How does an antibody grip a surface where greasy and charged side chains lie side by side? This site on a DUF1076 domain-containing protein from Escherichia consists largely of loops, and a binder must cover their nonpolar patches while finding partners for any polar groups it takes out of water.

Target sequence: DNNYFQSVMAEHRENKTGNKILMEKINSCVFGTDSNHFSCPESFLTCPITLDTPANGVFMRNSQGAEICSLYDKDALVQLVETGGAHPLSREPITESMIMRKDECHFDTKREAFCCK

Starting antibody Fv: VH: QVQLVQSGAEVKKPGASVKVSCKGSGYSFFNSIIHWVRQAPGQRLEWIGEIDGLEGIARYNQKFKGRVTLTVDISASTAYMELSSLRSEDTAVYYCARSEINILPIKIWGQGTLVTVSS VL: DVVMTQSPLSLPVTPGEPASISCRSSQSLPEIGDNIPLNWYLQKPGQSPQLLIYGASRRYSGVPDRFSGSGSGTDFTLKISRVEAEDVGVYYCMQNEQLPFTFGQGTKVEIK

A model of the two together, with the target as the first chain:
């Protein structure tokens, strides 16, 4: 009883700290998609969560350490993180290292994907 | 215009392996996740796994882990599913199916490949 | 695994009449950004499955407007407002929230 409660409380503390850092990274990487010209078909500007083109986008790697990333709706990504959801594509936990700045990503026409370093 | 064409029917003995191919056309293979789904006679559809067409990263239904291997040949726009240690209950139609990497619903299905496992 | 349960499993219908198919998931499917990871497929006799509805309620391109999807949480419904002969086949719901992705048992819709 007490051990279960203490375990739950410790997990909440760890999640709170990790979520705050992750949220700060997301907020620092968000950009307005209407003011940007990407040389790519419109389908590559579709968020995997909402299945719509975001007005405020954030790039996230498709999996841990991946060079390929996708564009996400900022509000949907925040909601996913707040509810403890897994990465929509890889099913891994979402980490701040997956969140990429706009200037770290470009559309690679040969690979037909957004790429980040 | 988008198509997935699978290899032909196979008849195998228990203990053997089978490798089914899935060749795509009319779309960029790099912008694809290829799923494998099977349907035993009179049974529901069962997801086996998926593989990313660009990075070759595979994810498996744990039920099949250790017996199934998914691979891609990017230059040939072809995905493969190999299932080993076949049993009679592996008799099914095996489908490949595609979703776009940025859009999760499975949209396009191959014609299916009947694999029959009998002694 | 998330278990998907359909009812009815067999649905004989008269052409021109409505049809309704229920799908229940063993776990709540979240709604994130107005999307719910619940999809409907039709497998016509002798054919591969084809996508009808995604996001619980969004019709896939080319799907007639007589098909509609609804629901949230654990309860989902596919409706056909007026069944046509070409609608015969087995209908499956499918969740793509958690691996492994899972399908319902199927609902066989047939004319009679």
């Amino acid at each position: 009883d007490n051990n279960y409660f203490q375990s739950v409380m410790a997990e909440h503390r760890e999640n709170k700290t990790g979520n705050k850092i992750l949220m700060e990274k997301i907020n620092s990487c968000v950009f307005g998609t209407d003011s940007n010209h990407f040389s790519c078909p419109e389908s590559f500007l579709t968020c995997p969560i909402t299945l719509d083109t975001p007005a405020n986008g954030v790039f996230m790697r498709n999996s841990q350490g991946a060079e390929i990333c996708s564009l996400y709706d900022k509000d949907a990504l925040v909601q996913l993180v707040e509810t403890g959801g897994a990465h929509p594509l890889s099913r891994e936990p979402i980490t701040e290292s997956m969140i990429m700045r706009k200037d770290e990503c470009h559309f690679d026409t040969k690979r037909e994907a957004f790429c980040c370093k | 215009q988008v198509q997935l064409v699978q290899s032909g029917a196979e008849v195998k003995k228990p203990g053997a392996s089978v490798k089914v191919s899935c060749k795509g056309s009319g779309y960029s293979f790099f912008n694809s996740i290829i799923h494998w789904v099977r349907q035993a006679p009179g049974q529901r559809l069962e997801w086996i796994g998926e593989i990313d067409g660009l990075e070759g990263i595979a994810r498996y239904n744990q039920k099949f882990k250790g017996r199934v291997t998914l691979t891609v040949d990017i230059s040939a726009s072809t995905a493969y599913m190999e299932l080993s240690s076949l049993r009679s209950e592996d008799t099914a139609v095996y489908y490949c199916a595609r979703s776009e990497i940025n859009i999760l619903p499975i949209k396009i299905w191959g014609q299916g490949t009947l694999v029959t496992v009998s002694s | 695994d998330v278990v998907m349960t359909q009812s009815p499993l067999s649905l004989p219908v008269t052409p021109g009449e409505p049809a309704s198919i229920s799908c229940r998931s063993s776990q709540s499917l979240p709604e994130i950004g107005d999307n719910i990871p619940l999809n409907w497929y039709l497998q016509k006799p002798g054919q591969s499955p084809q996508l009808l509805i995604y996001g619980a309620s969004r019709r896939y391109s080319g799907v007639p407007d007589r098909f509609s999807g609804s629901g949230s949480g654990t309860d989902f419904t596919l409706k056909i407002s007026r069944v046509e002969a070409e609608d015969v086949g087995v209908y499956y719901c499918m969740q793509n929230e958690q691996l492994p992705f899972t399908f319902g048992q199927g609902t066989k819709v047939e004319i009679k």

All structures and binding effects here are predictions, and none has been measured. Residues are numbered sequentially along each chain, not by an antibody scheme. Binder residues are marked VH or VL, and all others belong to the target. Each variant is compared with its parent, the best design so far.

## VH Asn102Tyr

VH Asn102, in CDR-H3, hydrogen-bonds to target Ser70. Is predicted binding enhanced by the VH Asn102Tyr variant?

Result: No, it is diminished, and the parent stays. The variant cannot be placed reliably on the target. A bulky ring probably cannot reproduce the short amide's hydrogen bond.

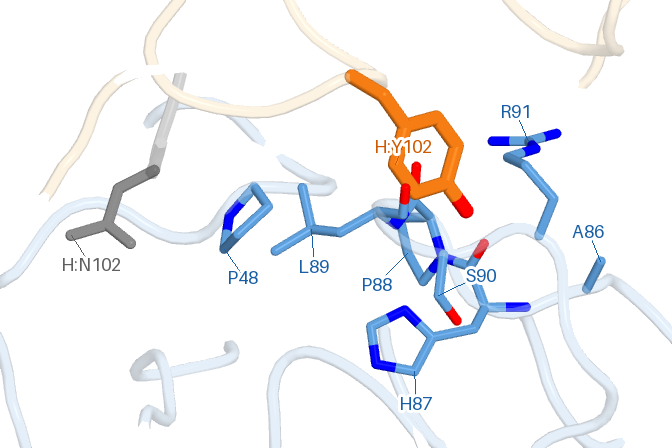
VH Asn102Tyr laid onto the parent's pose near target Pro48, Leu89 and Ser90, with the old side chain gray, the new one orange and target residues blue. Dashes in these pictures mark polar contacts in a single prediction; only those that persist from model to model count as bonds in the text.

## VL Glu31Ser

The backbone of VL Glu31, in CDR-L1, hydrogen-bonds to target Gln79. Is VL Glu31Ser likely to gain or lose affinity?

Result: It is likely to lose a great deal, and the parent is kept. No dependable binding geometry emerges. Serine could make the same backbone bond, so that contact does not explain the loss.

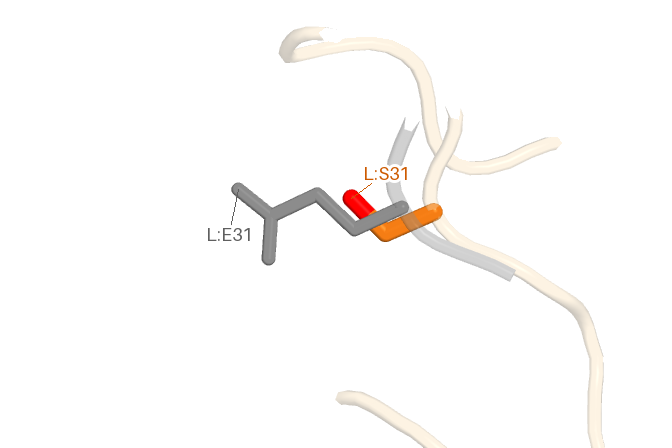
VL Glu31Ser, with no target residue close enough to be drawn.

## VH Phe30Ile/VL Arg58Tyr

VH Phe30, in CDR-H1, grazes target Lys110 and Arg111. VL Arg58, in CDR-L2, forms a salt bridge with target Asp52 and a hydrogen bond to the Thr50 backbone. Is VH Phe30Ile/VL Arg58Tyr predicted to bind better than, worse than or the same as the parent?

Result: Far worse, so neither replacement is kept. The new contacts are uncertain. Tyrosine cannot form the salt bridge, which is a plausible cause, but the two effects cannot be separated.

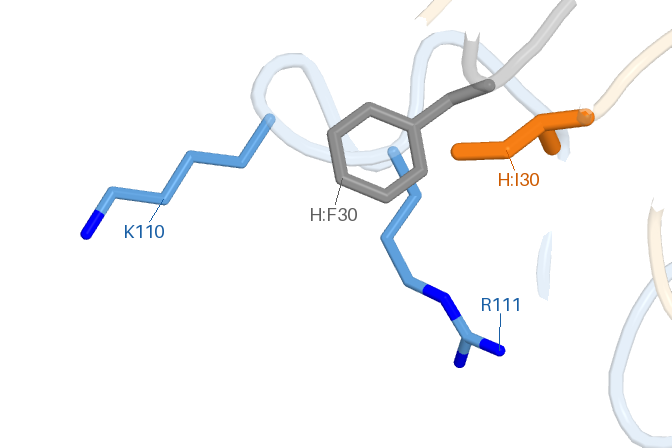
VH Phe30Ile beside target Lys110 and Arg111.

## VH Leu54Val

VH Leu54, in CDR-H2, rests against target Ile68. What does VH Leu54Val do to the modelled interaction?

Result: Nothing notable; the interaction holds, and the parent stays. Valine still reaches Ile68, suggesting that this nonpolar contact tolerates a side chain one carbon smaller.

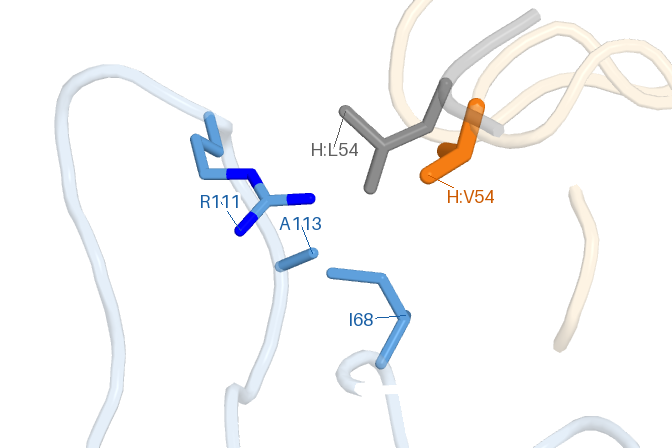
VH Leu54Val with target Ile68, Arg111 and Ala113.

## VL Asn35Asp/VL Arg58Asp

VL Asn35, in CDR-L1, hydrogen-bonds to the backbone of target Ile49 and lies against Leu51, while VL Arg58 engages Thr50 and Asp52. Is computed binding enhanced by VL Asn35Asp/VL Arg58Asp?

Result: No, it is greatly diminished, and the pair is dropped. The complex has no trustworthy arrangement. Two new carboxylates near target Asp52 may repel it, and neither can donate a hydrogen bond to a backbone carbonyl. This variant alone cannot apportion the loss.

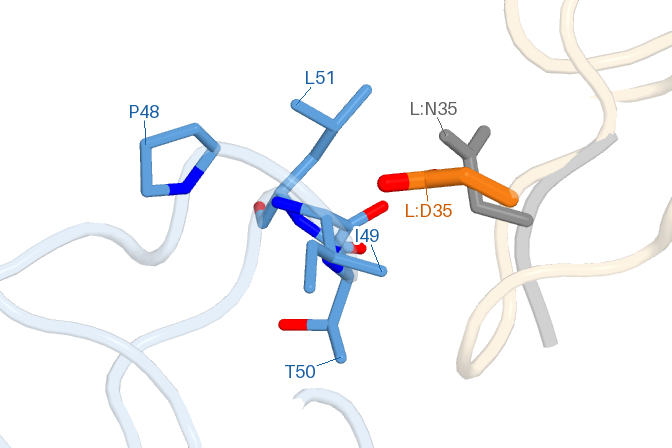
VL Asn35Asp laid onto the parent's pose beside target Pro48, Ile49, Thr50 and Leu51.

## VL Ile32Lys/VL Tyr54Phe

VL Ile32, in CDR-L1, nestles among target Ile49, Ala76, Gln79 and Leu80. The framework residue VL Tyr54 leans on target Leu51. Would you expect VL Ile32Lys/VL Tyr54Phe to gain or lose affinity?

Result: It is expected to lose heavily, and the parent stands. Its position on the target is unresolved. Putting a charge into a mostly nonpolar patch is probably costly, although removing the tyrosine hydroxyl may also matter.

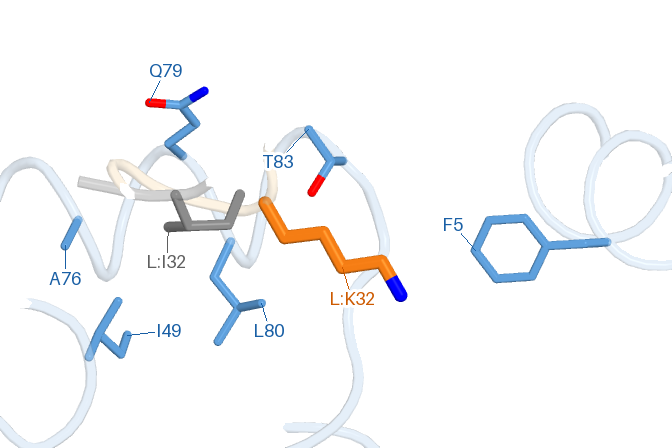
VL Ile32Lys among target Ile49, Ala76, Gln79 and Leu80.

## VH Ile101Arg

VH Ile101, in CDR-H3, makes only glancing contact with target Asn62 and Leu89. Is predicted binding better, worse or the same with VH Ile101Arg?

Result: Better, and this variant becomes the parent. Arginine brushes the same residues plus target Ile68, Glu112 and Ala113. Its longer reach and a positive charge near Glu112 may help, though no salt bridge is seen.

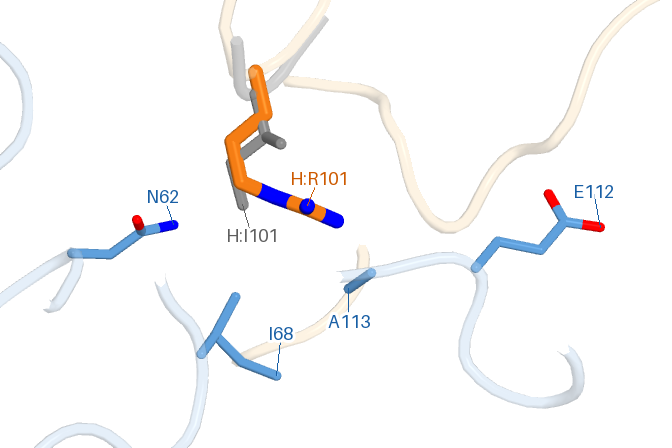
VH Ile101Arg with target Asn62, Ile68, Glu112 and Ala113.

## VL Asn35Asp

In the new parent, VL Asn35 still bonds to the backbone of target Ile49 and touches Leu51. What does VL Asn35Asp alone do to the interaction?

Result: It is predicted to loosen it severely, so asparagine stays. No reliable complex is obtained. Aspartate has nearly the same shape but trades the amide's hydrogen-bond donor for a negative charge, which probably suits the Ile49 backbone poorly. This replacement could account for much of the earlier double-aspartate loss.

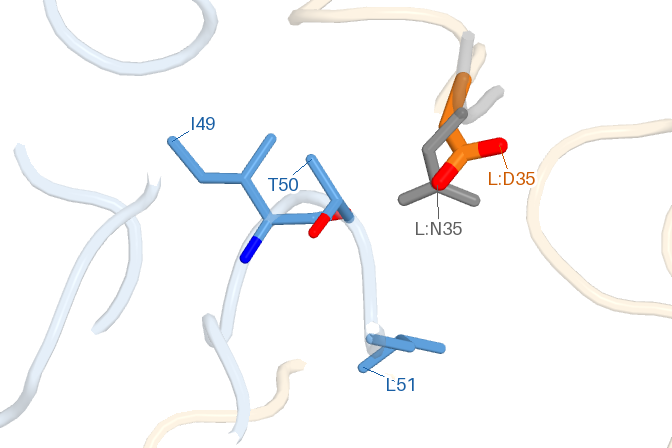
VL Asn35Asp beside target Ile49, Thr50 and Leu51.

## VH Arg101Phe/VH Leu104Asn

VH Arg101 skims target Asn62, Ile68, Leu89, Glu112 and Ala113, and its CDR-H3 neighbour VH Leu104 sits against Leu89. Is modelled binding enhanced by VH Arg101Phe/VH Leu104Asn?

Result: No, it is diminished, and the parent is retained. Phenylalanine presses on Asn62 and Ile68, while asparagine only grazes Leu51. Elsewhere, VH Arg59 gains a hydrogen bond to the Ser90 backbone and VL Phe101 meets Arg91, but the VL Glu97 backbone loses its bond to Arg91. Losing the positive charge, the leucine contact or both may outweigh the new packing.

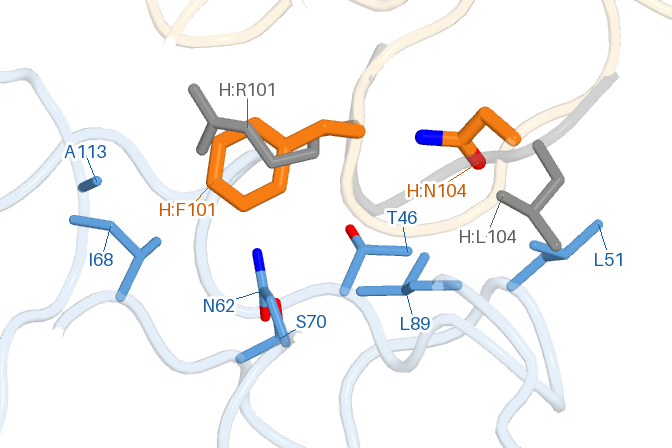
VH Arg101Phe/VH Leu104Asn with target Leu51, Asn62, Ile68 and Leu89.

## VH Asn102Ile

VH Asn102 now touches target Pro48 as well as hydrogen-bonding to Ser70. Is VH Asn102Ile likely to gain or lose affinity?

Result: It is likely to lose a lot, and it is set aside. Isoleucine lies against Thr46 and Pro48, and VH Arg59 gains a bond to the Ser90 backbone, but the Ser70 bond disappears. Together with the tyrosine variant, this suggests that a small polar side chain is worth more here than added nonpolar surface.

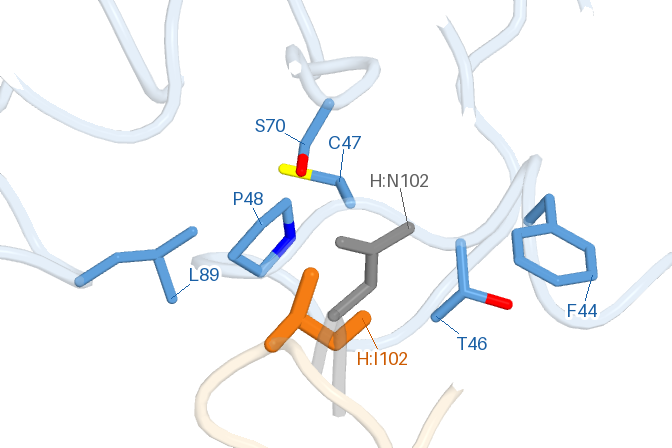
VH Asn102Ile with target Thr46, Pro48 and Ser70.

## VH Phe30Leu/VH Gly56Arg

VH Phe30 lightly touches target Lys110, Arg111 and Glu112, while VH Gly56, in CDR-H2, has no lasting target contact. Is VH Phe30Leu/VH Gly56Arg better, worse or the same for predicted binding?

Result: Better, and both replacements enter the parent. Leucine just reaches Lys110 and Arg111, and the new arginine finds no steady partner on the target. These contacts do not explain the gain, and neither replacement can be credited alone.

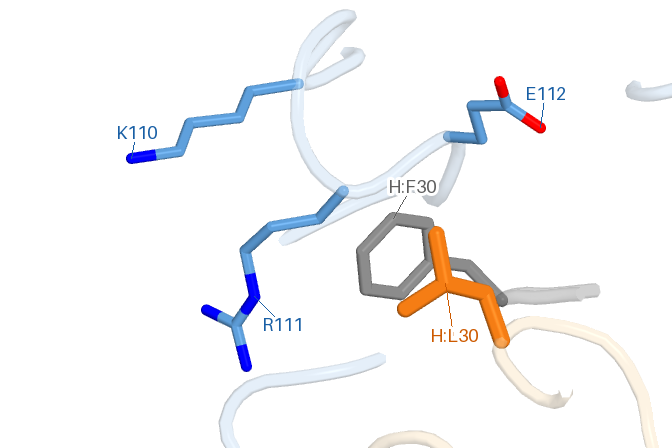
VH Phe30Leu beside target Lys110, Arg111 and Glu112.

## VH Glu55Ile/VL Ile32Tyr

VH Glu55, in CDR-H2, lies against target Ile68, and VL Ile32 contacts Ile49, Gln79 and Leu80. Is computed binding enhanced by VH Glu55Ile/VL Ile32Tyr?

Result: No, it is sharply diminished, leaving the parent unchanged. The variant settles into no convincing orientation. Tyrosine may be too large for the space that isoleucine fills, though losing the VH glutamate could contribute.

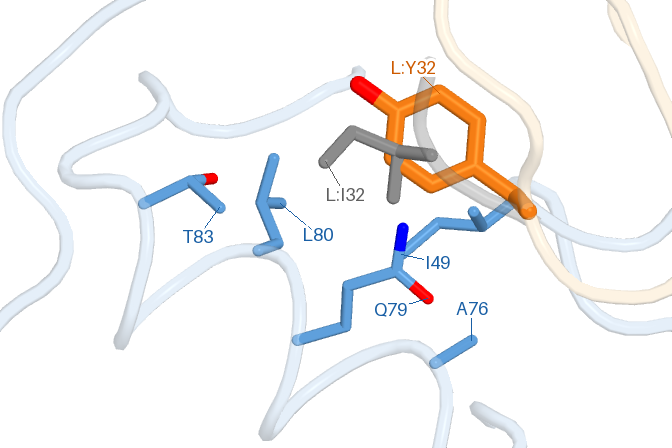
VL Ile32Tyr among target Ile49, Ala76, Gln79, Leu80 and Thr83.

## VH Leu104Pro

In the current parent, VH Leu104 has only a faint contact with target Leu51. What does VH Leu104Pro do to the interaction?

Result: It is predicted to tighten it, and the replacement is carried forward. Proline settles against target Pro48, although the VL Gly33 backbone loses its hydrogen bond to Gln79. The compact ring probably offers nonpolar contact that the earlier asparagine could not, and it may also stiffen CDR-H3.

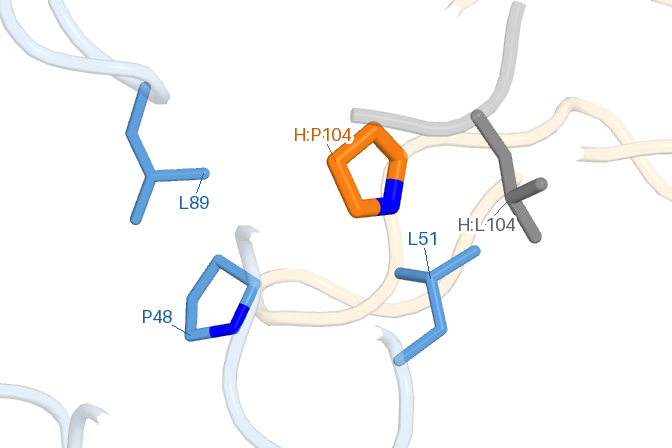
VH Leu104Pro with target Pro48, Leu51 and Leu89.

## VL Ile32Asn

VL Ile32 sits against target Ile49, Ala76, Gln79 and Leu80. Would you expect VL Ile32Asn to gain or lose affinity?

Result: It is expected to lose affinity, so isoleucine remains. Asparagine keeps only the Ile49 contact. VL Arg58 gains a bond to the Leu51 backbone, but VL Asp34 comes close to the like-charged target Asp52. Lost nonpolar packing is a likely cause, and a preference for a medium-sized hydrophobic residue would also fit the variants containing lysine and tyrosine here.

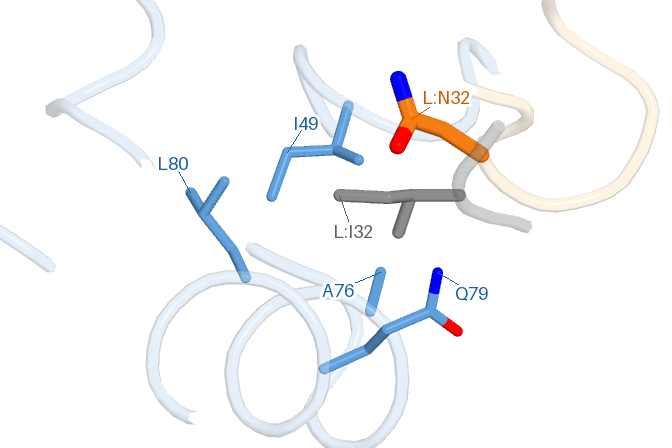
VL Ile32Asn among target Ile49, Ala76, Gln79 and Leu80.

## What the target wants

The best design is VH Phe30Leu/VH Gly56Arg/VH Ile101Arg/VH Leu104Pro, with VL unchanged. It is predicted to bind far better than the start, and its interface is modelled with confidence.

Final sequence: VH: QVQLVQSGAEVKKPGASVKVSCKGSGYSFLNSIIHWVRQAPGQRLEWIGEIDGLERIARYNQKFKGRVTLTVDISASTAYMELSSLRSEDTAVYYCARSERNIPPIKIWGQGTLVTVSS VL: DVVMTQSPLSLPVTPGEPASISCRSSQSLPEIGDNIPLNWYLQKPGQSPQLLIYGASRRYSGVPDRFSGSGSGTDFTLKISRVEAEDVGVYYCMQNEQLPFTFGQGTKVEIK

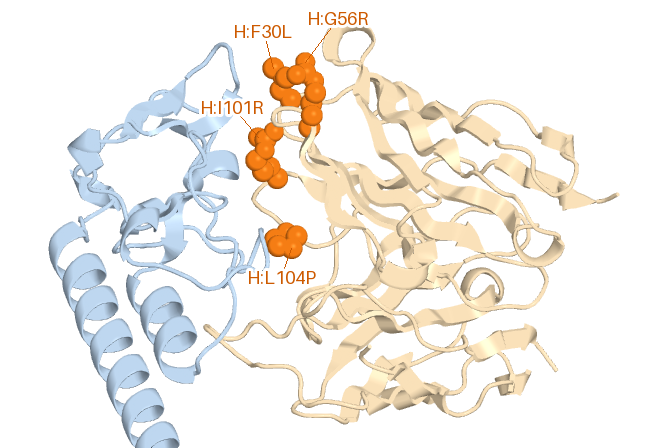
The whole final complex, with the target pale blue, the binder pale orange and side chains that differ from the start as orange spheres.

The predictions favor preserving the VL contacts along target Ile49 to Asp52: a branched hydrophobic side chain at VL 32, a neutral hydrogen-bond donor at VL 35 and probably a positive charge at VL 58, which is replaced only in pairs. They also favor VL Glu31 over serine, for unclear reasons. CDR-L3 holds target Arg91, and VH Ser28 bonds to Glu112, but no replacement tests those positions.

In VH, the predictions favor arginine at 101, proline at 104 and a small amide at 102, although the Ser70 bond is not among the final design's contacts. VH 54 accepts leucine or valine, while VH Leu30 and VH Arg56 are supported only together. The changes to avoid are a negative charge facing the target's Ile49 backbone, a bulky or greasy residue at VH 102, and a polar residue at VL 32, where charged and aromatic side chains are also suspect.